# Editing a minibinder against a bacterial acetyltransferase

The binder covered a mixed surface of helices, strands and loops on its target, a bacterial acetyltransferase, with hydrophobic patches lying beside charged side chains. All structures and binding outcomes described here were computed, and none was measured.

Target sequence: MQVTSVSVEEFDRLVEVWEAAVRATHHFLSEEDIAHFRPLVRNEFLQAVSLFAVRDARGVVTGFAGVANGKLEMLFVHPAHHGAGIGRCLVEHAIEAHEVVEVDVNEQNPQAVGFYERLGFSTYRRSPTDGMGKPFPILHMRLRAPRRQDDEERRGHEA

Starting binder, 65 residues: MTERQRILKELYRLAKEDTLKEFLKFLRENPEMNLAYGYDQGGAISYVRLKEMSIEEFEEFLSRQ

Computed backbone of the complex, before any changes:
């Protein structure tokens, strides 16, 4: 599975992947939230990070990640492609090629928390509310040690 | 003014006057200030929420911090 860079011409596809992924995994977001953030993702979020993606056999993006300042800022896999190891592949690339060591995860997304824990991240700090005092706890996770080769051999193709 | 309030004022300035890229750089140094609204990638959400506050709304928010 090959990870490649993303061109600006592909940003509309990245937004499609983002939207599909959020609808499938971020149950606390309303349709109004998604509609509000959609143009911001397209015009601001994607511009602020270093982007890379996995593609299907036709070259169509099936998942992507964005990194900045040693932190994984975006990770989205189209739900039609869940269970194929795309998320793991993208995070491994983020660690290896972009020296990513941290990720923040909404505590209310336990599937994502478990995913990062299996990849060697552990929570080092919890913010019980967001910075505005809203009840959205954030887990701040850090990669503790480089993954060992035996961990990679024992992994399944779980997402 | 508290350290938290000082950091929030700089984040607000960056959201209003600078780019998301610079905002994320500064926020990385102050991770407890994450203003996530339900996204895994809370820094970009924090930027949007602060950018959309009027100065009056922000001053009221800041006074409660």
């Amino acid at each position: 599975m090959q990870v490649t860079s993303v061109s600006v011409e592909e940003f509309d596809r990245l937004v499609e992947v983002w939207e599909a992924a959020v609808r499938a995994t971020h149950h606390f977001l309303s349709e109004e939230d998604i509609a509000h953030f959609r143009p911001l993702v397209r015009n601001e979020f994607l511009q602020a990070v270093s982007l890379f993606a996995v593609r299907d056999a036709r070259g169509v993006v099936t998942g992507f990640a964005g990194v900045a300042n040693g932190k994984l800022e975006m990770l989205f896999v189209h739900p039609a492609h869940h269970g194929a190891g795309i998320g793991r592949c993208l995070v491994e690339h983020a660690i290896e090629a972009h020296e990513v060591v941290e990720v923040d995860v909404n505590e209310q997304n336990p599937q994502a928390v478990g995913f990062y824990e299996r990849l060697g991240f552990s929570t080092y700090r919890r913010s019980p509310t967001d910075g505005m005092g809203k009840p959205f706890p954030i887990l701040h996770m850090r990669l503790r040690a480089p993954r060992r080769q035996d961990d990679e051999e024992r992994r399944g193709h779980e997402a | 003014m508290t350290e938290r309030q000082r950091i929030l004022k700089e984040l607000y300035r960056l959201a209003k006057e600078d780019t998301l890229k610079e905002f994320l750089k500064f926020l990385r140094e102050n991770p407890e200030m994450n203003l996530a609204y339900g996204y895994d990638q809370g820094g970009a959400i924090s930027y949007v929420r602060l950018k959309e506050m009027s100065i009056e709304e922000f001053e009221e928010f800041l006074s409660r911090q």

In the starting model, helices 2 and 3 of the binder lay against a helical patch containing target Phe37, Leu40, Phe45 and Ala48. The binder loop between these helices reached the target's strands, around Glu73 and Asp104, and a target loop carrying Asp130, Gly131 and Met132. Each step edited the best design so far and was compared with it.

## Step 1: D40P

The predicted affinity of the D40P variant came out about even with that of the starting design. Binder Asp40, in the connecting loop, had only grazed target Asp104, whereas proline rested against target His26. Elsewhere, binder Tyr37 left target Phe136, and binder Tyr47 lost its hydrogen bond to target Glu44. These gains and losses may have cancelled, and the edit was not kept.

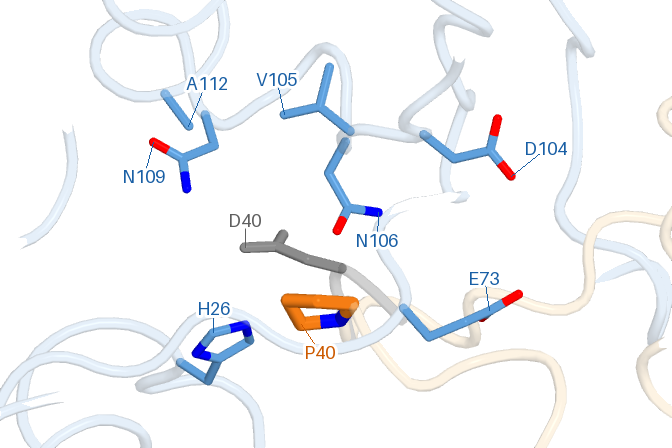
D40P near target His26 and Asp104, with the old side chain in gray, the new one in orange and target residues in blue. Throughout, dashed lines are the polar contacts of just the one model drawn; the description keeps to bonds found in a majority of the models.

## Step 2: K25R/A44M/E52K

K25R/A44M/E52K loosened the binder's predicted hold on the target. In helix 2, arginine at position 25 brushed target Asn69 just as lysine had. In helix 3, Met44 extended the alanine's contact with target Phe45 to Val49 and Met74, while Lys52 still touched target His36 but lacked the glutamate's hydrogen bond. Losing that bond or crowding position 44 may have outweighed the added contact, but the effects could not be separated. The starting design was retained.

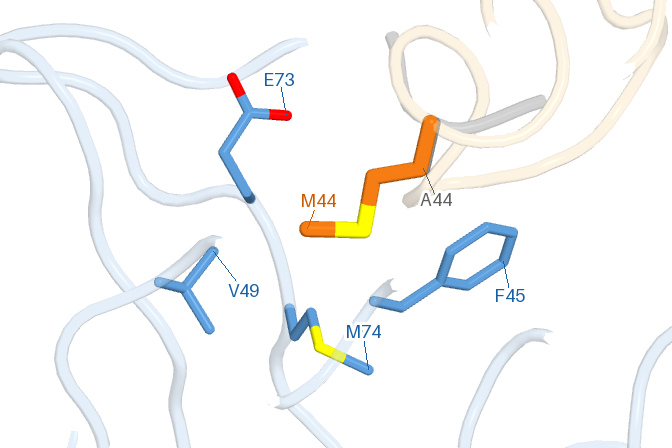
A44M with target Phe45, Val49, Glu73 and Met74.

## Step 3: R4Y/P31Q/E32Q

The R4Y/P31Q/E32Q variant showed a large predicted loss in affinity. Binder Arg4, in helix 1, had lain at the edge of target Gly131, and loop residues Pro31 and Glu32 had skirted the strand bearing target Arg125. The variant could not be placed reliably on the target. Such faint contacts explained little, although removing two charges and a loop-stiffening proline could have mattered. The edits were discarded.

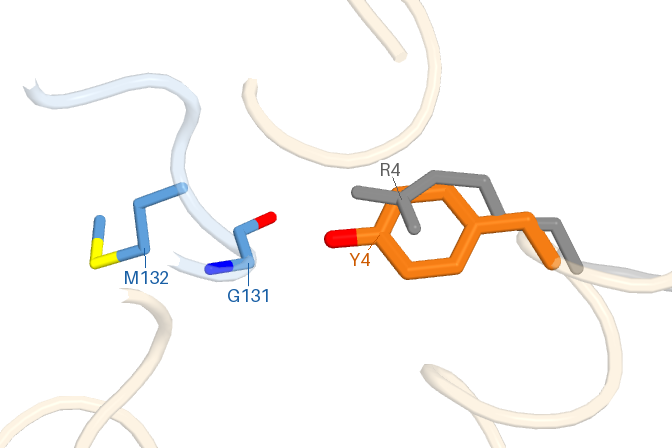
R4Y near target Gly131 and Met132, with the variant laid onto the earlier design's pose.

## Step 4: E52A

E52A appeared to lower the predicted affinity. Binder Glu52, in helix 3, had formed a hydrogen bond with target His36, which alanine's methyl group cannot do, and the variant's position on the target was uncertain. Together with the lysine variant in step 2, this suggested that a hydrogen-bond acceptor was useful here. Glu52 was retained.

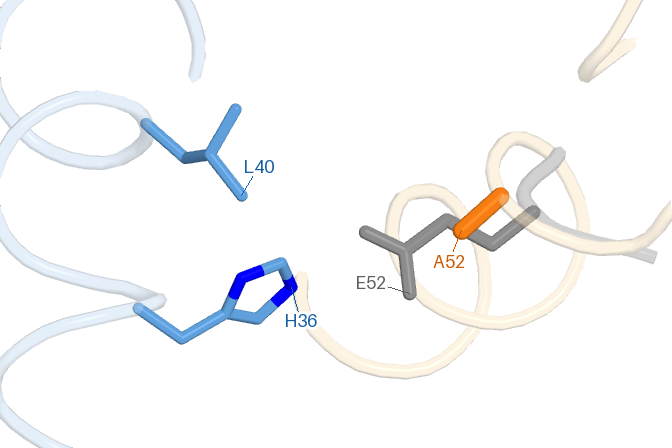
E52A with target His36 and Leu40.

## Step 5: L35I/Y37L/S46F

The L35I/Y37L/S46F variant was expected to bind far more tightly than the starting design. In the binder loop, Ile35 kept the leucine's contact with target Gly131 and added Asp130, while Leu37 gave up the tyrosine's contact with target Phe136 and found no lasting partner. In helix 3, Ser46 had made no consistent contact, but Phe46 lay against target Gly131 and Met132.

Binder Arg4 also gained a hydrogen bond to the backbone of target Asp130, binder Glu32 met target Arg125, and binder Arg49 left target Met132. An aromatic ring suits a flexible methionine and the exposed backbone of a glycine, so better coverage of this target loop was a plausible cause, though no single edit could be credited. All three were carried forward.

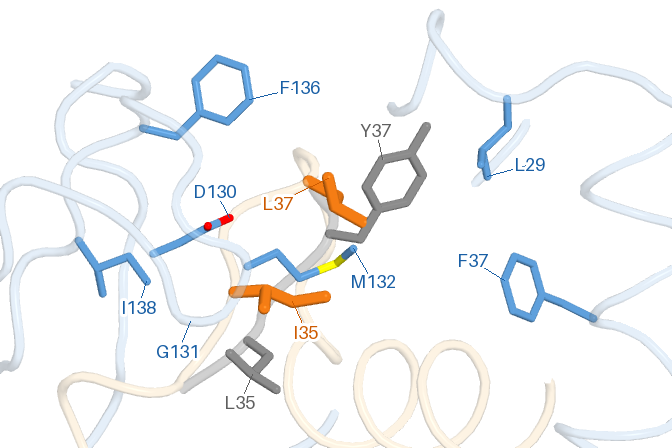
Y37L and L35I with target Phe37, Asp130, Gly131, Met132 and Phe136.

## Step 6: A36G/G43R/A44Q

With A36G/G43R/A44Q, the binder was predicted to bind far worse than the best design so far. Its loop residue Ala36 had touched target Ile138. In helix 3, Gly43 had no regular partner and Ala44 sat against target Phe45. No dependable bound arrangement emerged for the variant. A more flexible loop and bulkier, polar helix residues were both possible causes, and the edits were dropped.

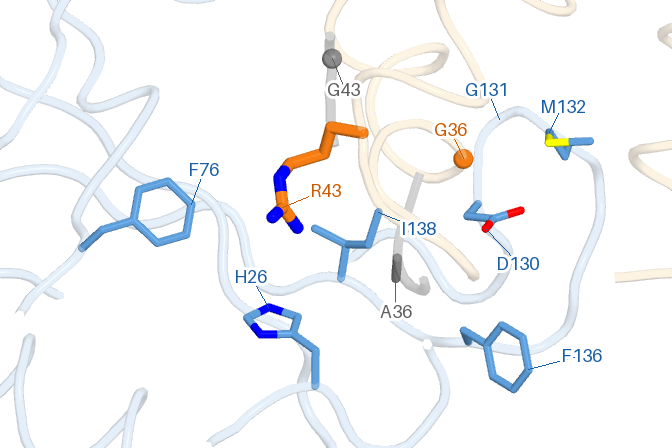
A36G and G43R near target Phe76, Phe136 and Ile138, with the variant laid onto the earlier design's pose.

## Step 7: I35A

The computed affinity of the I35A variant fell behind that of the best design so far. Binder Ile35 had covered target Asp130 and Gly131, whereas alanine touched target Arg125 and made a backbone hydrogen bond to Ser127. The Arg4 bond to target Asp130 and the Glu32 contact with target Arg125, both gained in step 5, disappeared. A larger hydrophobic side chain seemed to seat this binder loop better, and Ile35 was kept.

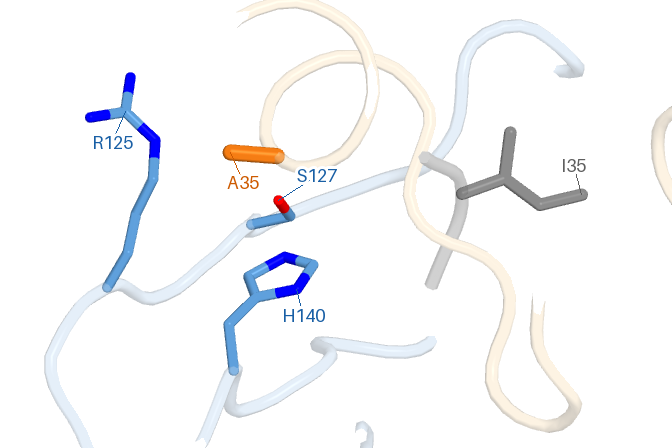
I35A with target Arg125, Ser127 and His140, with the old binder laid onto the new pose.

## Step 8: Q41G/G43R/A44Q

Q41G/G43R/A44Q left the modelled hold on the target much looser. Binder Gln41, in the loop just before helix 3, had lain against target Phe45 and Phe76, and glycine removed that side chain altogether. The variant had no trustworthy placement. Because it shared G43R and A44Q with step 6, the loss could not be assigned to position 41. None of the edits was kept.

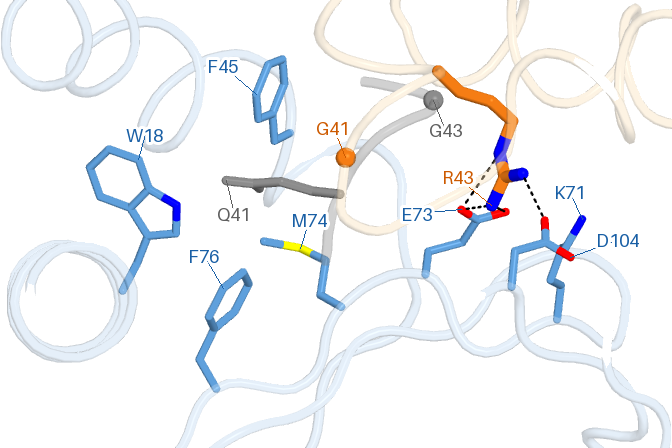
Q41G and G43R with target Trp18, Phe45, Glu73 and Phe76.

## Step 9: A44Q

A44Q alone gave a large loss in predicted affinity. Binder Ala44 had fitted against target Phe45, but glutamine made no sustained contact and the binder shifted. Binder Tyr39 reached target Phe76, while the Arg4 bond to target Asp130 and the Glu32 contact with target Arg125 were lost. The site appeared to suit a small nonpolar side chain, a reading also compatible with the methionine variant in step 2. Ala44 stayed.

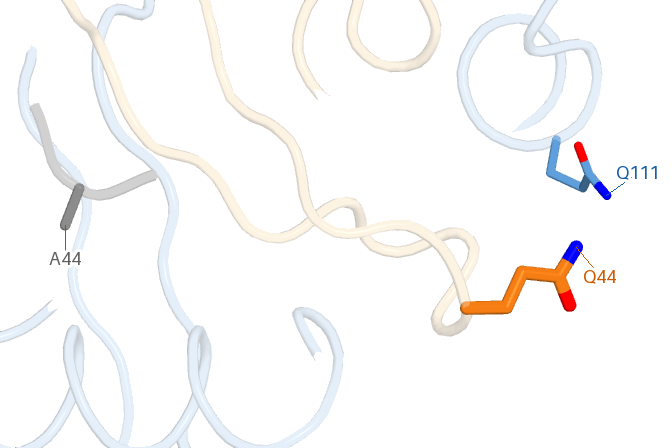
A44Q near target Gln111, with the old binder laid onto the new pose.

## Step 10: G43R

G43R by itself appeared to leave the computed affinity much lower. Where binder Gly43 had made no stable contact, arginine formed salt bridges with target Glu73 and Asp104, but also approached the like-charged target Lys71. The binder moved, its Arg4 lost hydrogen bonds to the backbone of target Asp130 and Gly131, and its Arg28 left target Lys71. Bulk and charge repulsion probably cost more than the salt bridges returned, and glycine was retained.

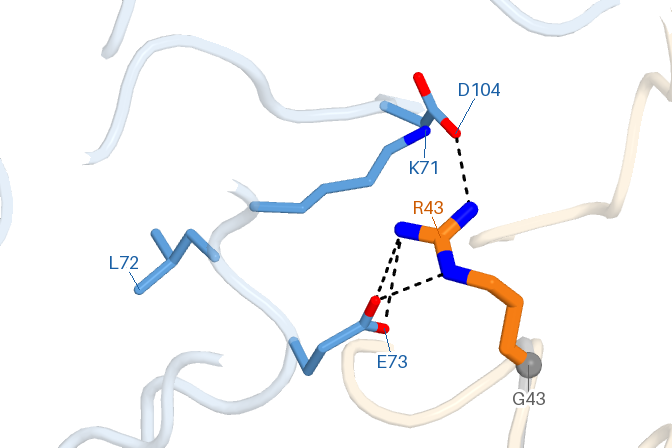
G43R with target Lys71, Leu72, Glu73 and Asp104.

## Step 11: A36G

The A36G variant was expected to bind far more weakly than the best design so far. The methyl group of binder Ala36 had rested on target Ile138, and without it no convincing complex was obtained. Glycine both removes a hydrophobic contact and frees the backbone, and either could have unsettled the binder loop. The edit was not adopted.

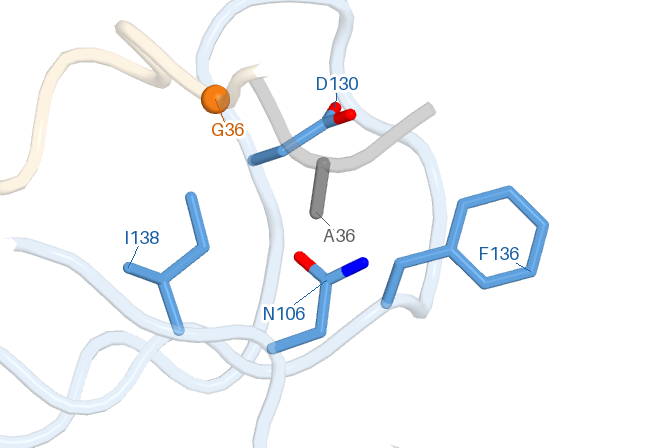
A36G near target Asn106, Asp130, Phe136 and Ile138, with the variant laid onto the earlier design's pose.

## Step 12: L20A/A36P/Q41V

As for L20A/A36P/Q41V, the predicted binding was far worse. Shortening binder Leu20, in helix 2, preserved contact with target Phe45 but lost Ala48. In the binder loop, Pro36 touched target Asp104 and Val105 as well as Ile138, and Val41 met target Leu72 and Glu73 in place of Phe45 and Phe76. Binder Arg28 also lost close contact with target Glu102. Thinner coverage of the aromatic patch or an altered loop shape may have been responsible. The edits were set aside.

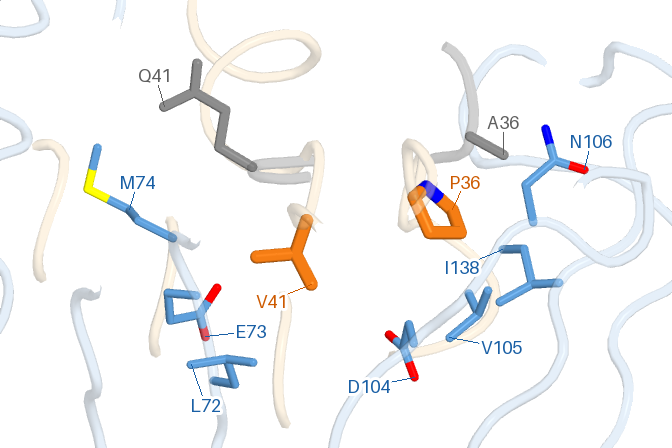
Q41V and A36P with target Leu72, Glu73, Asp104, Val105 and Ile138.

## Step 13: N34L

The predicted affinity of the N34L variant came out far behind. Binder Asn34, in the loop, had made a hydrogen bond to target Asp104 and a backbone-to-backbone bond with target Gly131. Leucine kept the backbone bond and touched target Asp104 and Ile138, but it could not donate a side-chain hydrogen bond. Binder Glu32 and Ile35 also lost contact with target Arg125 and Asp130, respectively. Covering a carboxylate with hydrocarbon was probably unfavorable, and Asn34 was retained.

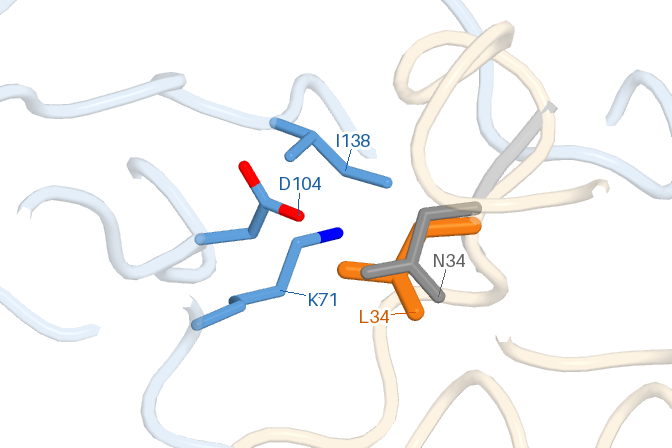
N34L with target Lys71, Asp104 and Ile138.

## Step 14: I7K

I7K tightened the binder's predicted hold on the target. Neither isoleucine nor lysine at this helix 1 position made persistent contact with the target, and the only change noted was the loss of the hydrogen bond from binder Arg4 to target Asp130. The contacts therefore did not explain the gain, which may have arisen within the binder or from longer-range electrostatics. I7K was carried forward.

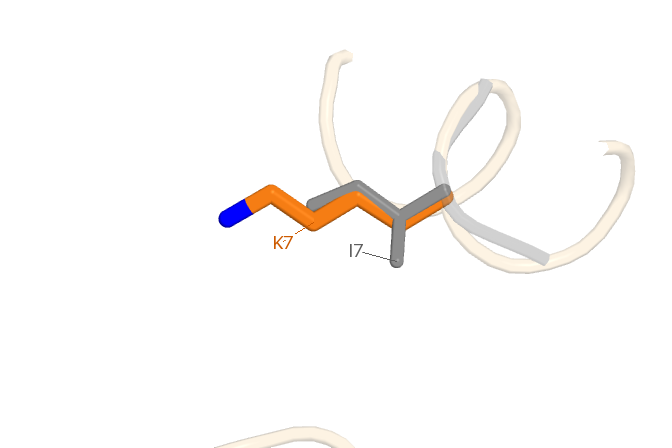
I7K, with no target residue close enough to be drawn.

## Step 15: G43R

G43R, now in the Lys7 background, again produced a large predicted loss in affinity. Binder Gly43 still had no settled target contact, and this time the arginine variant could not be positioned with confidence. The result agreed with step 10 and suggested that this end of helix 3 accommodated a long, positive side chain poorly. Gly43 remained.

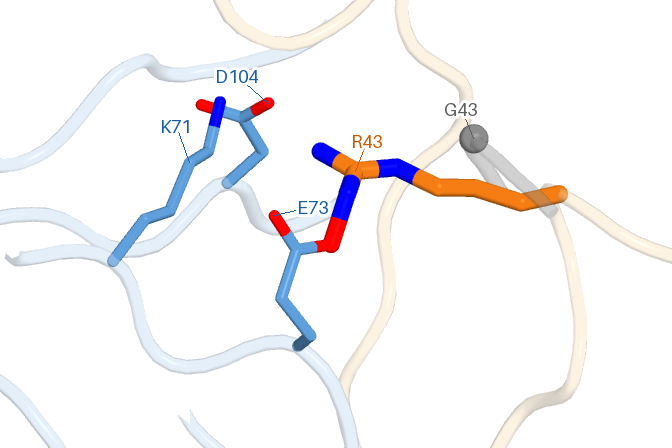
G43R with target Lys71, Glu73 and Asp104.

## Step 16: K21Y/F46V/F61L

K21Y/F46V/F61L seemed to leave the modelled affinity far lower. In helix 2, Tyr21 exchanged the lysine's contact with target Ala48 for a hydrogen bond to target Asn69. In helix 3, Val46 only skimmed target Met132, where phenylalanine had covered both it and Gly131. Leu61, in helix 4, still reached target Met132.

Binder Ile35 also lost target Gly131 and Met132, and binder Gln41 lost a hydrogen bond to target Trp18. Erosion of the hydrophobic cluster around target Met132 was a likely contributor, although no edit was tested alone. The variant was discarded.

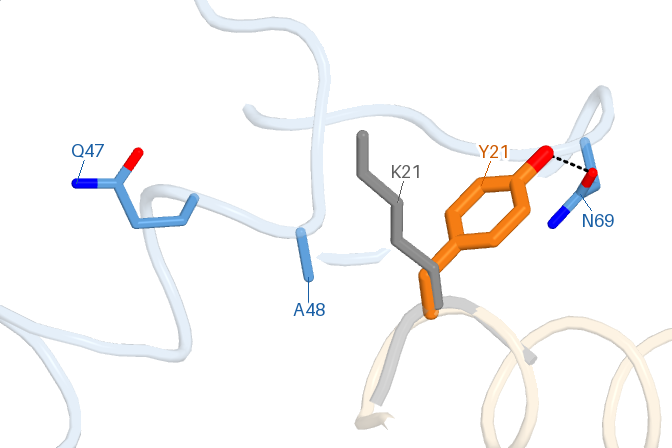
K21Y with target Gln47, Ala48 and Asn69.

## Step 17: A44Q

In the Lys7 background, the A44Q variant was expected to bind far more weakly. Binder Ala44 had again sat against target Phe45, and the glutamine variant gave no reliable binding geometry. As in step 9, a longer polar side chain appeared ill suited to this aromatic surface, and alanine was kept.

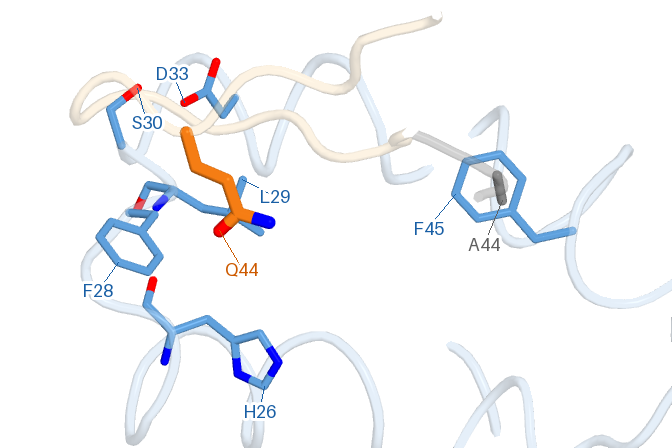
A44Q near target His26, Phe28, Leu29 and Phe45, with the variant laid onto the earlier design's pose.

## Step 18: E17I

With E17I, the binder was predicted to end up binding far worse. Binder Glu17, in helix 1, had no enduring target contact, yet the isoleucine variant's placement was uncertain. The contacts offered no explanation, though replacing a charged, helix-favoring residue with a branched hydrophobic one might have disturbed the binder's fold. The edit was not kept.

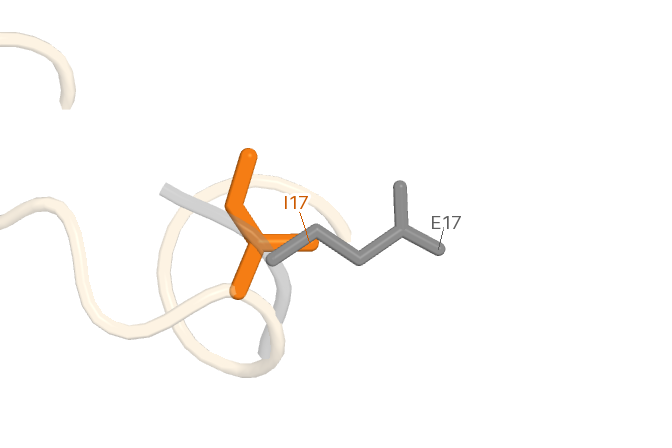
E17I, with no target residue close enough to be drawn.

## The best design overall

The best design came from step 14 and carried I7K/L35I/Y37L/S46F. It was predicted to bind far better than the starting design, and its interface was modelled with confidence.

Final sequence: MTERQRKLKELYRLAKEDTLKEFLKFLRENPEMNIALGYDQGGAIFYVRLKEMSIEEFEEFLSRQ

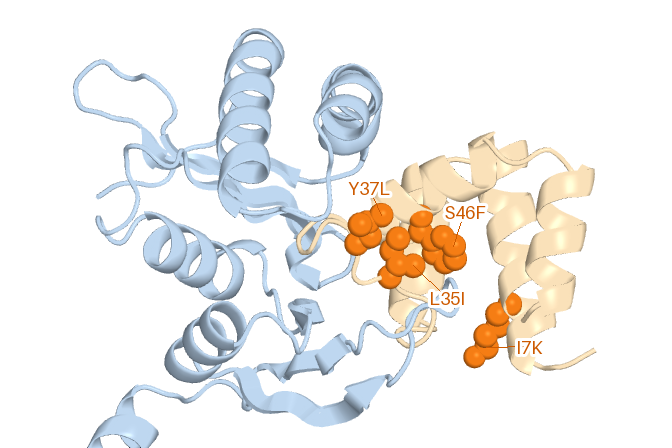
The final complex, with the target in pale blue, the binder in pale orange and the side chains that differ from the start as orange spheres.

## What the predictions favor for this target

The predictions favored hydrophobic coverage of two target patches. Binder Ile35, Phe46 and Phe61 gathered around target Met132, and variants with smaller side chains there fared worse, although only I35A was tested alone. Binder Leu20, Ala44, Ile45 and Val48 covered the helical patch around target Phe37 and Phe45, with alanine the preferred residue at position 44.

Among the polar contacts, the models favored a hydrogen-bond donor at binder position 34 for target Asp104 and an acceptor at position 52 for target His36. The final model also paired binder Arg28, Glu32 and Arg49 with target Glu102, Arg125 and Asp33, respectively, but these salt bridges were not tested individually. Alanine was favored at position 36, against target Ile138, and glycine at position 43. Away from the interface, Lys7 and Glu17 were each preferred to isoleucine, for reasons the contacts did not reveal.

The predictions argued against arginine at binder position 43, longer side chains at 44, glycine at 36 and a hydrophobic replacement for Asn34. New contacts, even salt bridges, did not help when they came with a shifted binder or the loss of an existing hydrogen bond to target Asp104.